# A nanobody against a bacterial 8-oxo-dGTP diphosphatase

Target, a bacterial 8-oxo-dGTP diphosphatase: MDHHHVAIALISRHGRWLVQQRRAGVPLAGSWEFPGGKVEAGESGATALLREVMEEVGMAVTIDRALPPLTHDYADRRVTLHPFVCTATDAPVACEGQLLRWVTAEELANLEIPAANRALLSHLQAGEGAR

Starting nanobody, numbered sequentially along its chain: QVQLVESGGGLVQPGRSLRLSCAASGYTGNFPLMAWYRQAPGKQRELVASININGNTFYADSVKGRFTISRDNGKNTVYLQMNSLKPEDTAVYYCNVGSRKYWGQGTQVTVSS

The two are predicted to dock like this:
């Protein structure tokens, strides 16, 4: 069984979180996800996060903290998500032509998101306080 | 068809500087993100620096403070100013646009006594 490590960025601004929609023609097209990507060999999760966020949404983020990893088993692979809470002041750019949205935790709960990512919903409001 | 032309590589002594440039053609408009990658022999290609259309930048830790990426949107050109070069900076440097979609042929940078 293949095991993938994926860094994801929980980027917040004014009580909202940045999400992107998977494009047509890729697996899970039309679902929403946080910016991020696979951690490469010899790369830390933090470095992978910063690299992938710049590549996908063109932002230079500050990592505020790491959240505990979340592992999900699909039929053909294991995926461990490495979530990082981030802030940034610059505007996102759709570097891959994808749709971008700023959503509240409530709005996100009502979007189609991958099963592995649903475990993160509790962190978006419970750990934030007043944002 | 998108084409990328790199220039500015060469052989230099440690502590010296080089300036790489990469001109992109065959694309209408400006790329949202332009980047420099490098690949040393026997190693994987790694991101060195990137810059978005608004001028926001990312640098690998190994080059932060020594390298500066910039772009000229009027010319669809990206630059890499490499100061205080070290032997470990020796690599083929590749220009990239389109989120790893389009690549130049690479330019060799060798830092050696």
């Amino acid at each position: 069984m293949d095991h993938h490590h994926v860094a994801i960025a929980l980027i917040s601004r004014h009580g909202r979180w940045l999400v992107q929609q998977r494009r047509a023609g890729v697996p899970l097209a039309g679902s929403w996800e946080f910016p991020g990507g696979k951690v490469e060999a010899g790369e830390s999760g933090a470095t992978a996060l910063l690299r992938e966020v710049m590549e996908e949404v063109g932002m230079a983020v500050t990592i505020d903290r790491a959240l505990p990893p979340l592992t999900h088993d699909y039929a053909d692979r294991r995926v461990t998500l490495h979530p990082f809470v981030c802030t940034a002041t610059d505007a996102p750019v759709a570097c891959e032509g994808q749709l971008l949205r700023w959503v509240t935790a409530e709005e996100l709960a009502n979007l189609e998101i991958p099963a592995a990512n649903r475990a993160l919903l509790s962190h978006l409001q419970a750990g934030e306080g007043a944002r | 068809q998108v084409q990328l032309v790199e220039s500015g590589g060469g052989l230099v002594q440690p502590g010296r500087s080089l300036r790489l440039s990469c001109a992109a053609s065959g694309y209408t408009g400006n790329f949202p993100l332009m980047a420099w990658y490098r690949q040393a022999p026997g190693k994987q290609r790694e991101l060195v620096a990137s810059i978005n259309i608004n001028g926001n930048t990312f640098y690998a830790d190994s080059v932060k403070g020594r390298f500066t990426i910039s772009r000229d949107n009027g010319k669809n050109t990206v630059y890499l100013q490499m100061n205080s070069l070290k032997p470990e900076d020796t690599a083929v440097y590749y220009c990239n646009v389109g989120s790893r979609k389009y690549w130049g042929q690479g330019t060799q940078v060798t830092v050696s006594s």

Every structure here is computed rather than measured, as is every call on whether a swap strengthens, weakens or preserves binding.

## The binder's CDR loops

Step 1 swaps P to L at position 32, in the binder's CDR1. Introduced into the starting nanobody, it is predicted to impair binding. Leucine offers a larger hydrophobic side chain and a freer backbone than proline, but neither sequence settles reliably on the target, so there are no contacts to explain the drop. The starting sequence remains the working design.

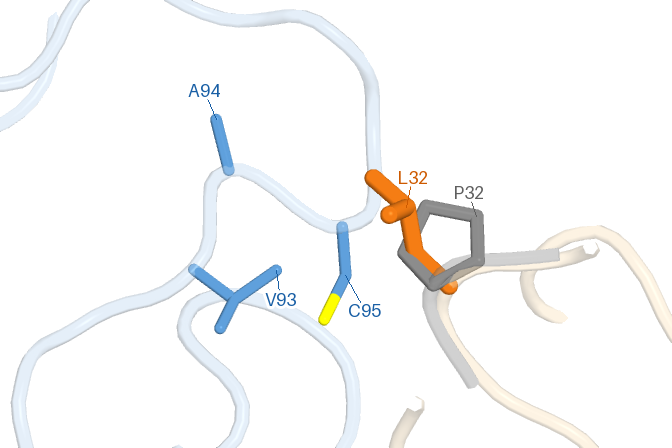
P to L at binder position 32 near target V93, A94 and C95, with the old side chain in gray, the new one in orange and target residues in blue. The close-ups each come from a single predicted structure, whose polar contacts are dashed; some don't hold up in repeat predictions, and the text doesn't count them.

Step 2 applies S to D at position 99, in CDR3, and the prediction is that it is detrimental to binding. A small neutral side chain becomes a negatively charged one. The placement is uncertain both before and after, so the loss cannot be traced to any target residue. The binder keeps S99.

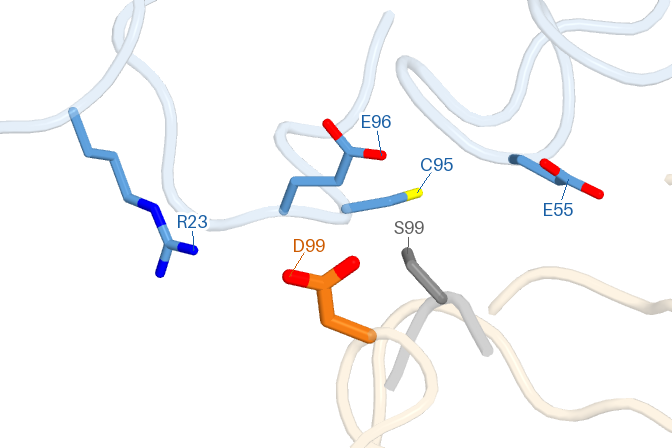
S to D at binder position 99, with target R23, E55, C95 and E96.

Step 3 pairs P to L at position 32 with S to I at position 50, in CDR2. The computed verdict is stabilizing for binding, and a well-defined complex appears for the first time. Binder L32 rests against target V93 and C95, both in a loop, while binder I50 lies on target M54, in a helix. Both new side chains are hydrophobic and meet largely nonpolar partners.

Since L32 alone does worse in step 1, adding I50 is what turns the result around. Isoleucine plausibly covers the methionine in a way that serine cannot. I50 is not tested alone, so whether it needs L32 stays open. Both swaps enter the working design.

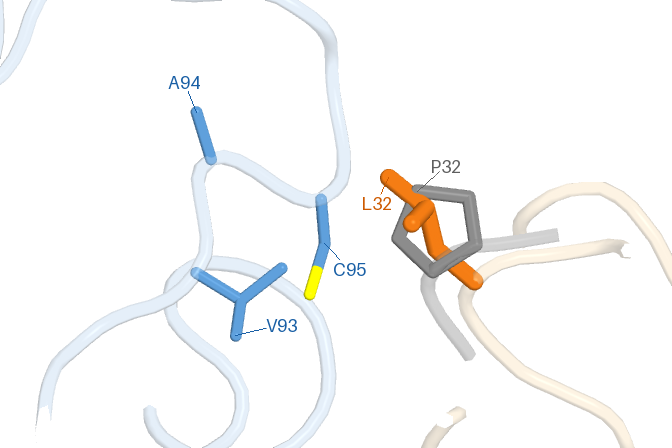
P to L at binder position 32, with target V93, A94 and C95.

## CDR2 and the target's helical surface

Step 4 introduces F to W at position 58, in CDR2, and modelled binding weakens. In the working design, binder F58 lies across target L50, R51 and M54, where a phenyl ring suits the two hydrophobic side chains and the aliphatic stem of the arginine. With tryptophan, the binder no longer has a dependable position on the target. The larger double ring may not fit the space that phenylalanine occupies. F58 stays.

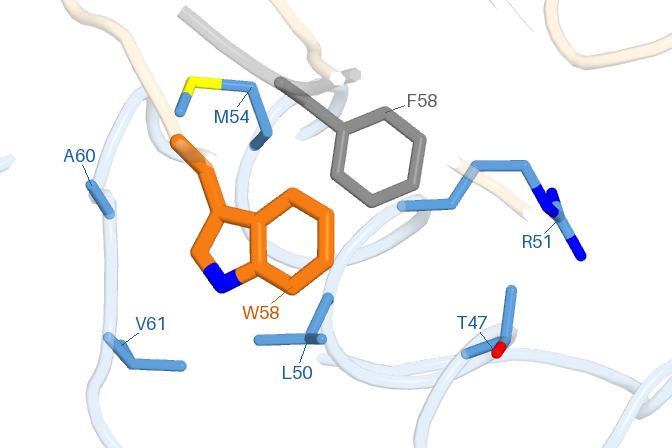
F to W at binder position 58, with target T47, L50, R51, M54, A60 and V61.

Step 5 applies T to M at position 57 together with F to Q at position 58. The pair is predicted to be strongly detrimental to binding. Before the swaps, binder T57 only grazes target M54 and A60, while binder F58 covers target L50, R51 and M54. Afterwards the complex is poorly defined. Trading a well-packed ring for a polar amide is a plausible cause, but the longer methionine could also interfere, and this step cannot separate them. Neither swap is kept.

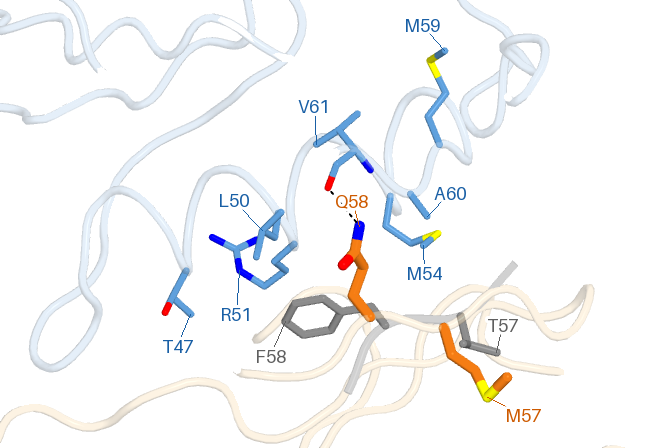
T to M at binder position 57 and F to Q at position 58, with target residues including L50, R51, M54 and A60.

## Around target E55

Step 6 changes R to Y at position 100, in CDR3, and the computed verdict is destabilizing. Binder R100 sits in a mixed electrostatic setting: it forms a salt bridge with target E55 but also comes close to the positive charge of target R51. Tyrosine removes both the attraction and the repulsion, and the variant has no reliable binding geometry. This suggests that giving up the positive charge, or placing a ring here, costs more than the relief is worth. The working design is unchanged.

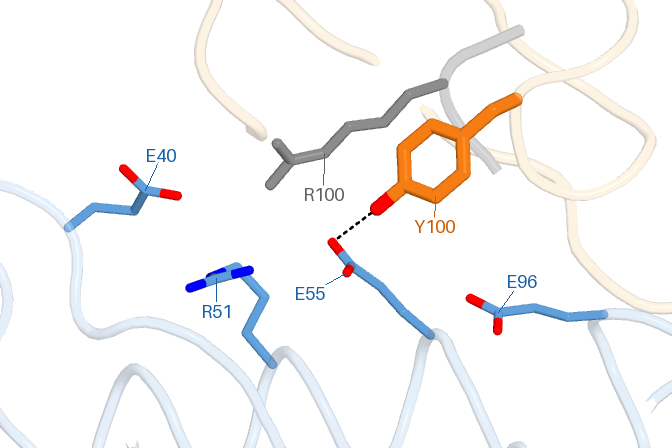
R to Y at binder position 100, with target E40, R51, E55 and E96.

Step 7 introduces L to Y at position 33, in CDR1, along with R to Y at position 100. Together they are predicted to impair binding severely. Binder L33 normally sits against target E55 and C95, and binder R100 pairs with that same glutamate. With both replaced, no trustworthy arrangement emerges. The drop is larger than for Y100 alone, which suggests that Y33 adds a penalty of its own. Both swaps are dropped.

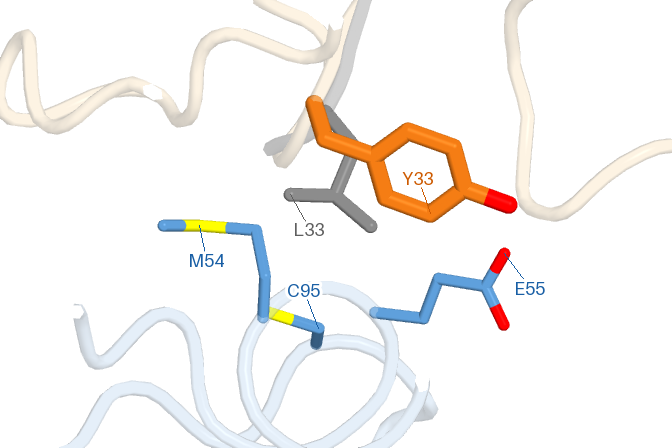
L to Y at binder position 33, with the variant laid onto the earlier design's pose beside target M54, E55 and C95.

Step 8 applies R to K at position 100, which is predicted to be beneficial for binding. Binder K100 only brushes target E55. The arginine's salt bridge is gone, and so is its close approach to target R51. Lysine may be a useful compromise, keeping a positive charge near the glutamate without pressing it against a like charge.

The interface also shifts elsewhere. Binder L33 and N52 gain contact with target M54, and N52 gains a hydrogen bond to target D90. Binder N56 and F58 lose contact with M54, and N56 loses its hydrogen bond to the backbone of target G58. The improvement may therefore not be purely local. K100 joins the working design.

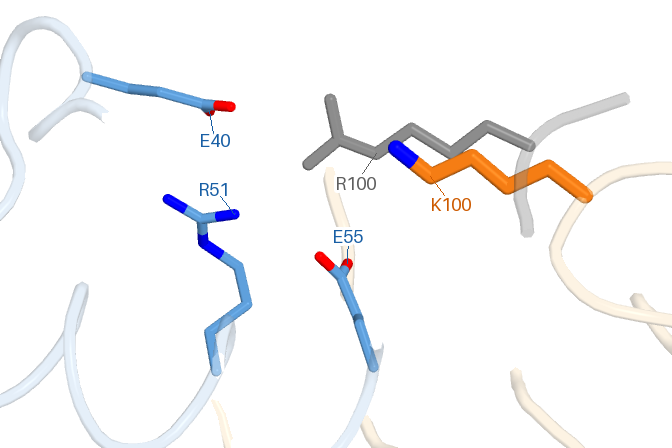
R to K at binder position 100, with target E40, R51 and E55.

Step 9 takes L to Y at position 33 on its own, and the computed verdict is strongly destabilizing. Binder L33 now nestles among target M54, E55 and C95, touching both the helical surface and the loop. With tyrosine, the binder cannot be placed with any certainty. As the only swap here, Y33 accounts for the loss, perhaps because a rigid ring with a hydroxyl cannot follow the contour that leucine fills. L33 is retained.

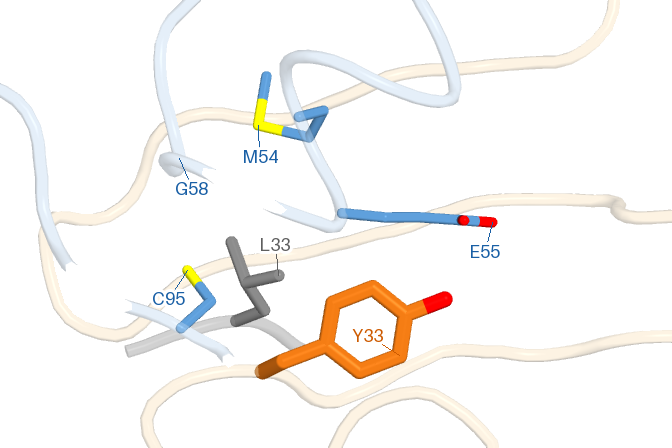
L to Y at binder position 33, with target M54, E55, G58 and C95.

Step 10 introduces L to W at position 33, and predicted binding falls sharply. The leucine's contacts with target M54, E55 and C95 again give way to an ill-defined complex. Tryptophan is more hydrophobic than tyrosine and has no hydroxyl, so bulk and shape look like the shared problem. The working design keeps its leucine.

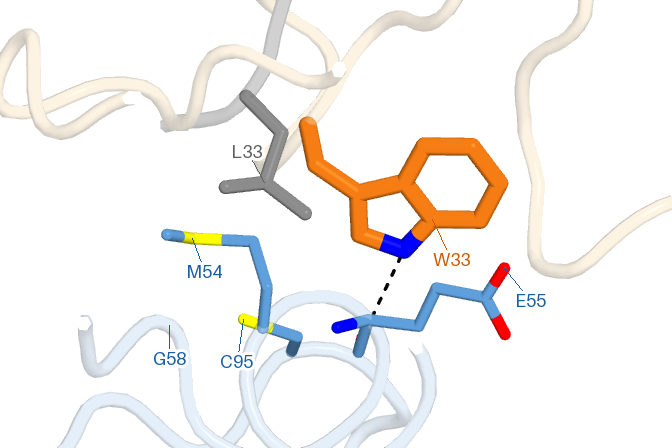
L to W at binder position 33, with target M54, E55, G58 and C95.

## Near target M54 and D90

Step 11 applies T to S at position 57, in CDR2, and the swap is expected to benefit binding. Serine keeps the hydroxyl and sheds a methyl group. Like the threonine before it, binder S57 makes only glancing contact with target M54 and A60, so the contacts do not explain the gain. S57 is carried forward.

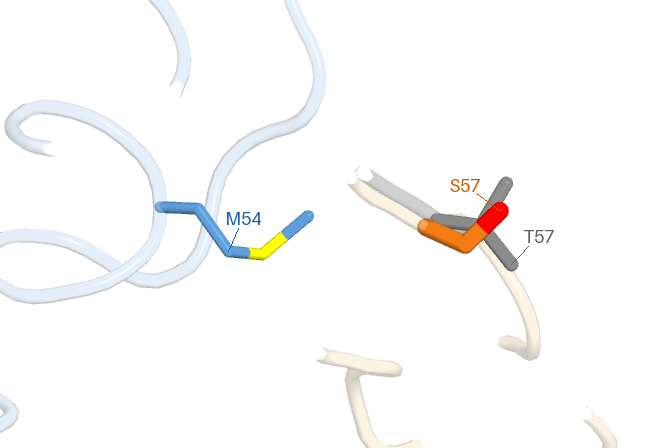
T to S at binder position 57, with target M54.

Step 12 combines N to R at position 54 with F to Y at position 58, both in CDR2. The computed verdict is strongly destabilizing. Binder N54 hydrogen-bonds to target D90. Its replacement, R54, forms a salt bridge with D90, lies against target A91 and hydrogen-bonds to that residue's backbone. Binder F58 by this point touches target T47, L50, R51 and, once again, M54, whereas Y58 keeps all of these except T47.

The arginine's contacts look attractive, yet they do not add up to a better design. The tyrosine hydroxyl may sit poorly on this patch, or the long arginine may carry a cost that its contacts do not reveal. Neither swap is isolated, and neither is kept.

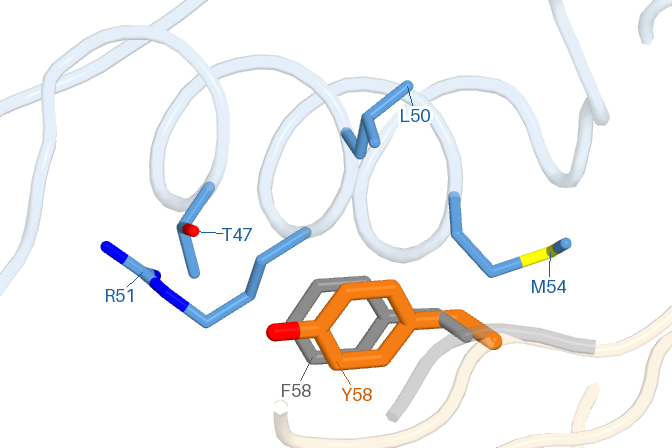
F to Y at binder position 58, with target T47, L50, R51 and M54.

Step 13 introduces L to F at position 33 and N to D at position 54. In the prediction, the pair impairs binding severely. The working design has binder L33 against target M54, E55 and C95 and binder N54 bonded to target D90, while the variant finds no convincing placement. Phenylalanine fits the pattern of poor results for rings at position 33, but aspartate could also be repelled by D90. The blame cannot be divided, and the working design stays as it is.

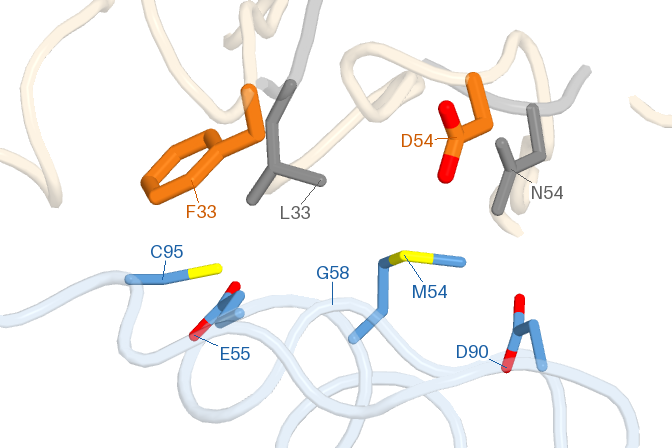
L to F at binder position 33 and N to D at position 54, with target M54, E55, G58, D90 and C95.

## Beside target E55 and G58

Step 14 applies K to Y at position 100, which is predicted to be detrimental to binding. Binder Y100 makes a hydrogen bond to target E55, a residue that the lysine hardly reaches, but the new bond does not translate into a gain. Tyrosine has now lost to both arginine and lysine, which suggests that a flexible, positively charged side chain matters more here than a direct bond to the glutamate. K100 stays.

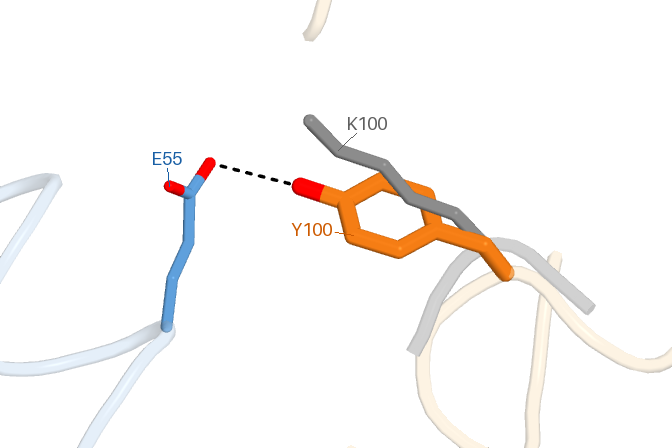
K to Y at binder position 100, with target E55.

Step 15 changes N to S at position 52, in CDR2, and the computed verdict is stabilizing. Binder N52 lies on target M54 and hydrogen-bonds to target D90 and the backbone of target G58. The smaller S52 gives these up and simply rests against G58.

Binder N56 regains its contact with target M54 and its hydrogen bond to the G58 backbone. Meanwhile, binder L33 loses contact with M54, and binder N54 loses its bond to D90. One reading is that the two asparagines at positions 52 and 56 compete for the same part of the target, and serine leaves room for N56. S52 is kept.

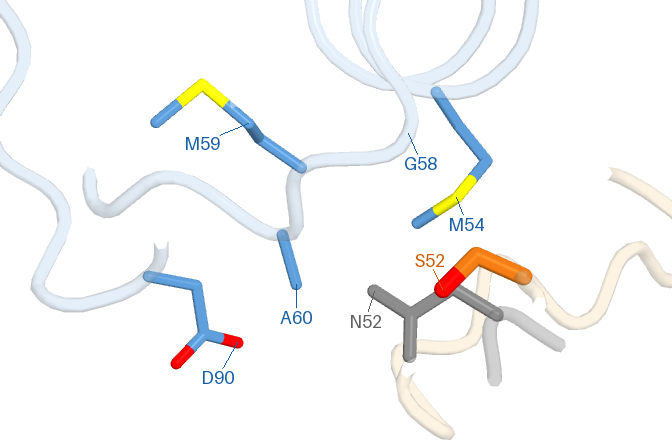
N to S at binder position 52, with target M54, G58, M59, A60 and D90.

## The assembled interface

The working design after step 15 is the best overall: QVQLVESGGGLVQPGRSLRLSCAASGYTGNFLLMAWYRQAPGKQRELVAIISINGNSFYADSVKGRFTISRDNGKNTVYLQMNSLKPEDTAVYYCNVGSKKYWGQGTQVTVSS

It differs from the starting nanobody by L32, I50, S52, S57 and K100. Its predicted binding is far better than that of the start, and its modelled interface is well defined.

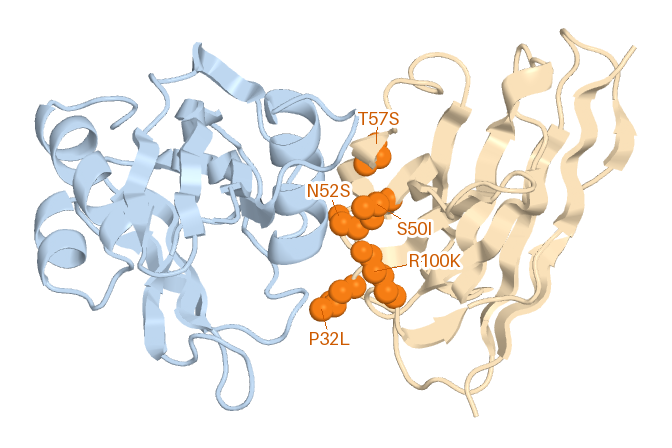
The whole final complex, with the target in pale blue, the binder in pale orange and the side chains that differ from the start as orange spheres.

## What this target wants from a binder

The predictions favor hydrophobic side chains of moderate size across the target's helical surface and the neighboring loop. Binder I50 covers target M54 and E55, and binder F58 spans target T47, L50, R51 and M54. Binder L32 meets target V93 and C95, though its benefit is seen only in company with I50. Binder L33 sits against target E55 and C95. From the framework, binder L47 adds packing against target R51.

Polar contacts complete the modelled site. Binder N56 lies on target M54 and A60 and hydrogen-bonds to target D90 and the G58 backbone. Binder D61 bonds to target T47, and binder S99 to the backbone of target C95. Near N56, the predictions favor small serines at positions 52 and 57. At position 100, they prefer lysine to arginine, and either to tyrosine.

The clearest things to avoid are tyrosine or tryptophan at binder position 33, tryptophan at 58 and tyrosine at 100. Phenylalanine at 33, glutamine or tyrosine at 58, methionine at 57 and arginine or aspartate at 54 are suspect, but each fares badly only as part of a pair. An added hydrogen bond or salt bridge is not enough reason to keep a swap, since the predictions for this target repeatedly favor the smaller side chain even when it makes fewer polar bonds.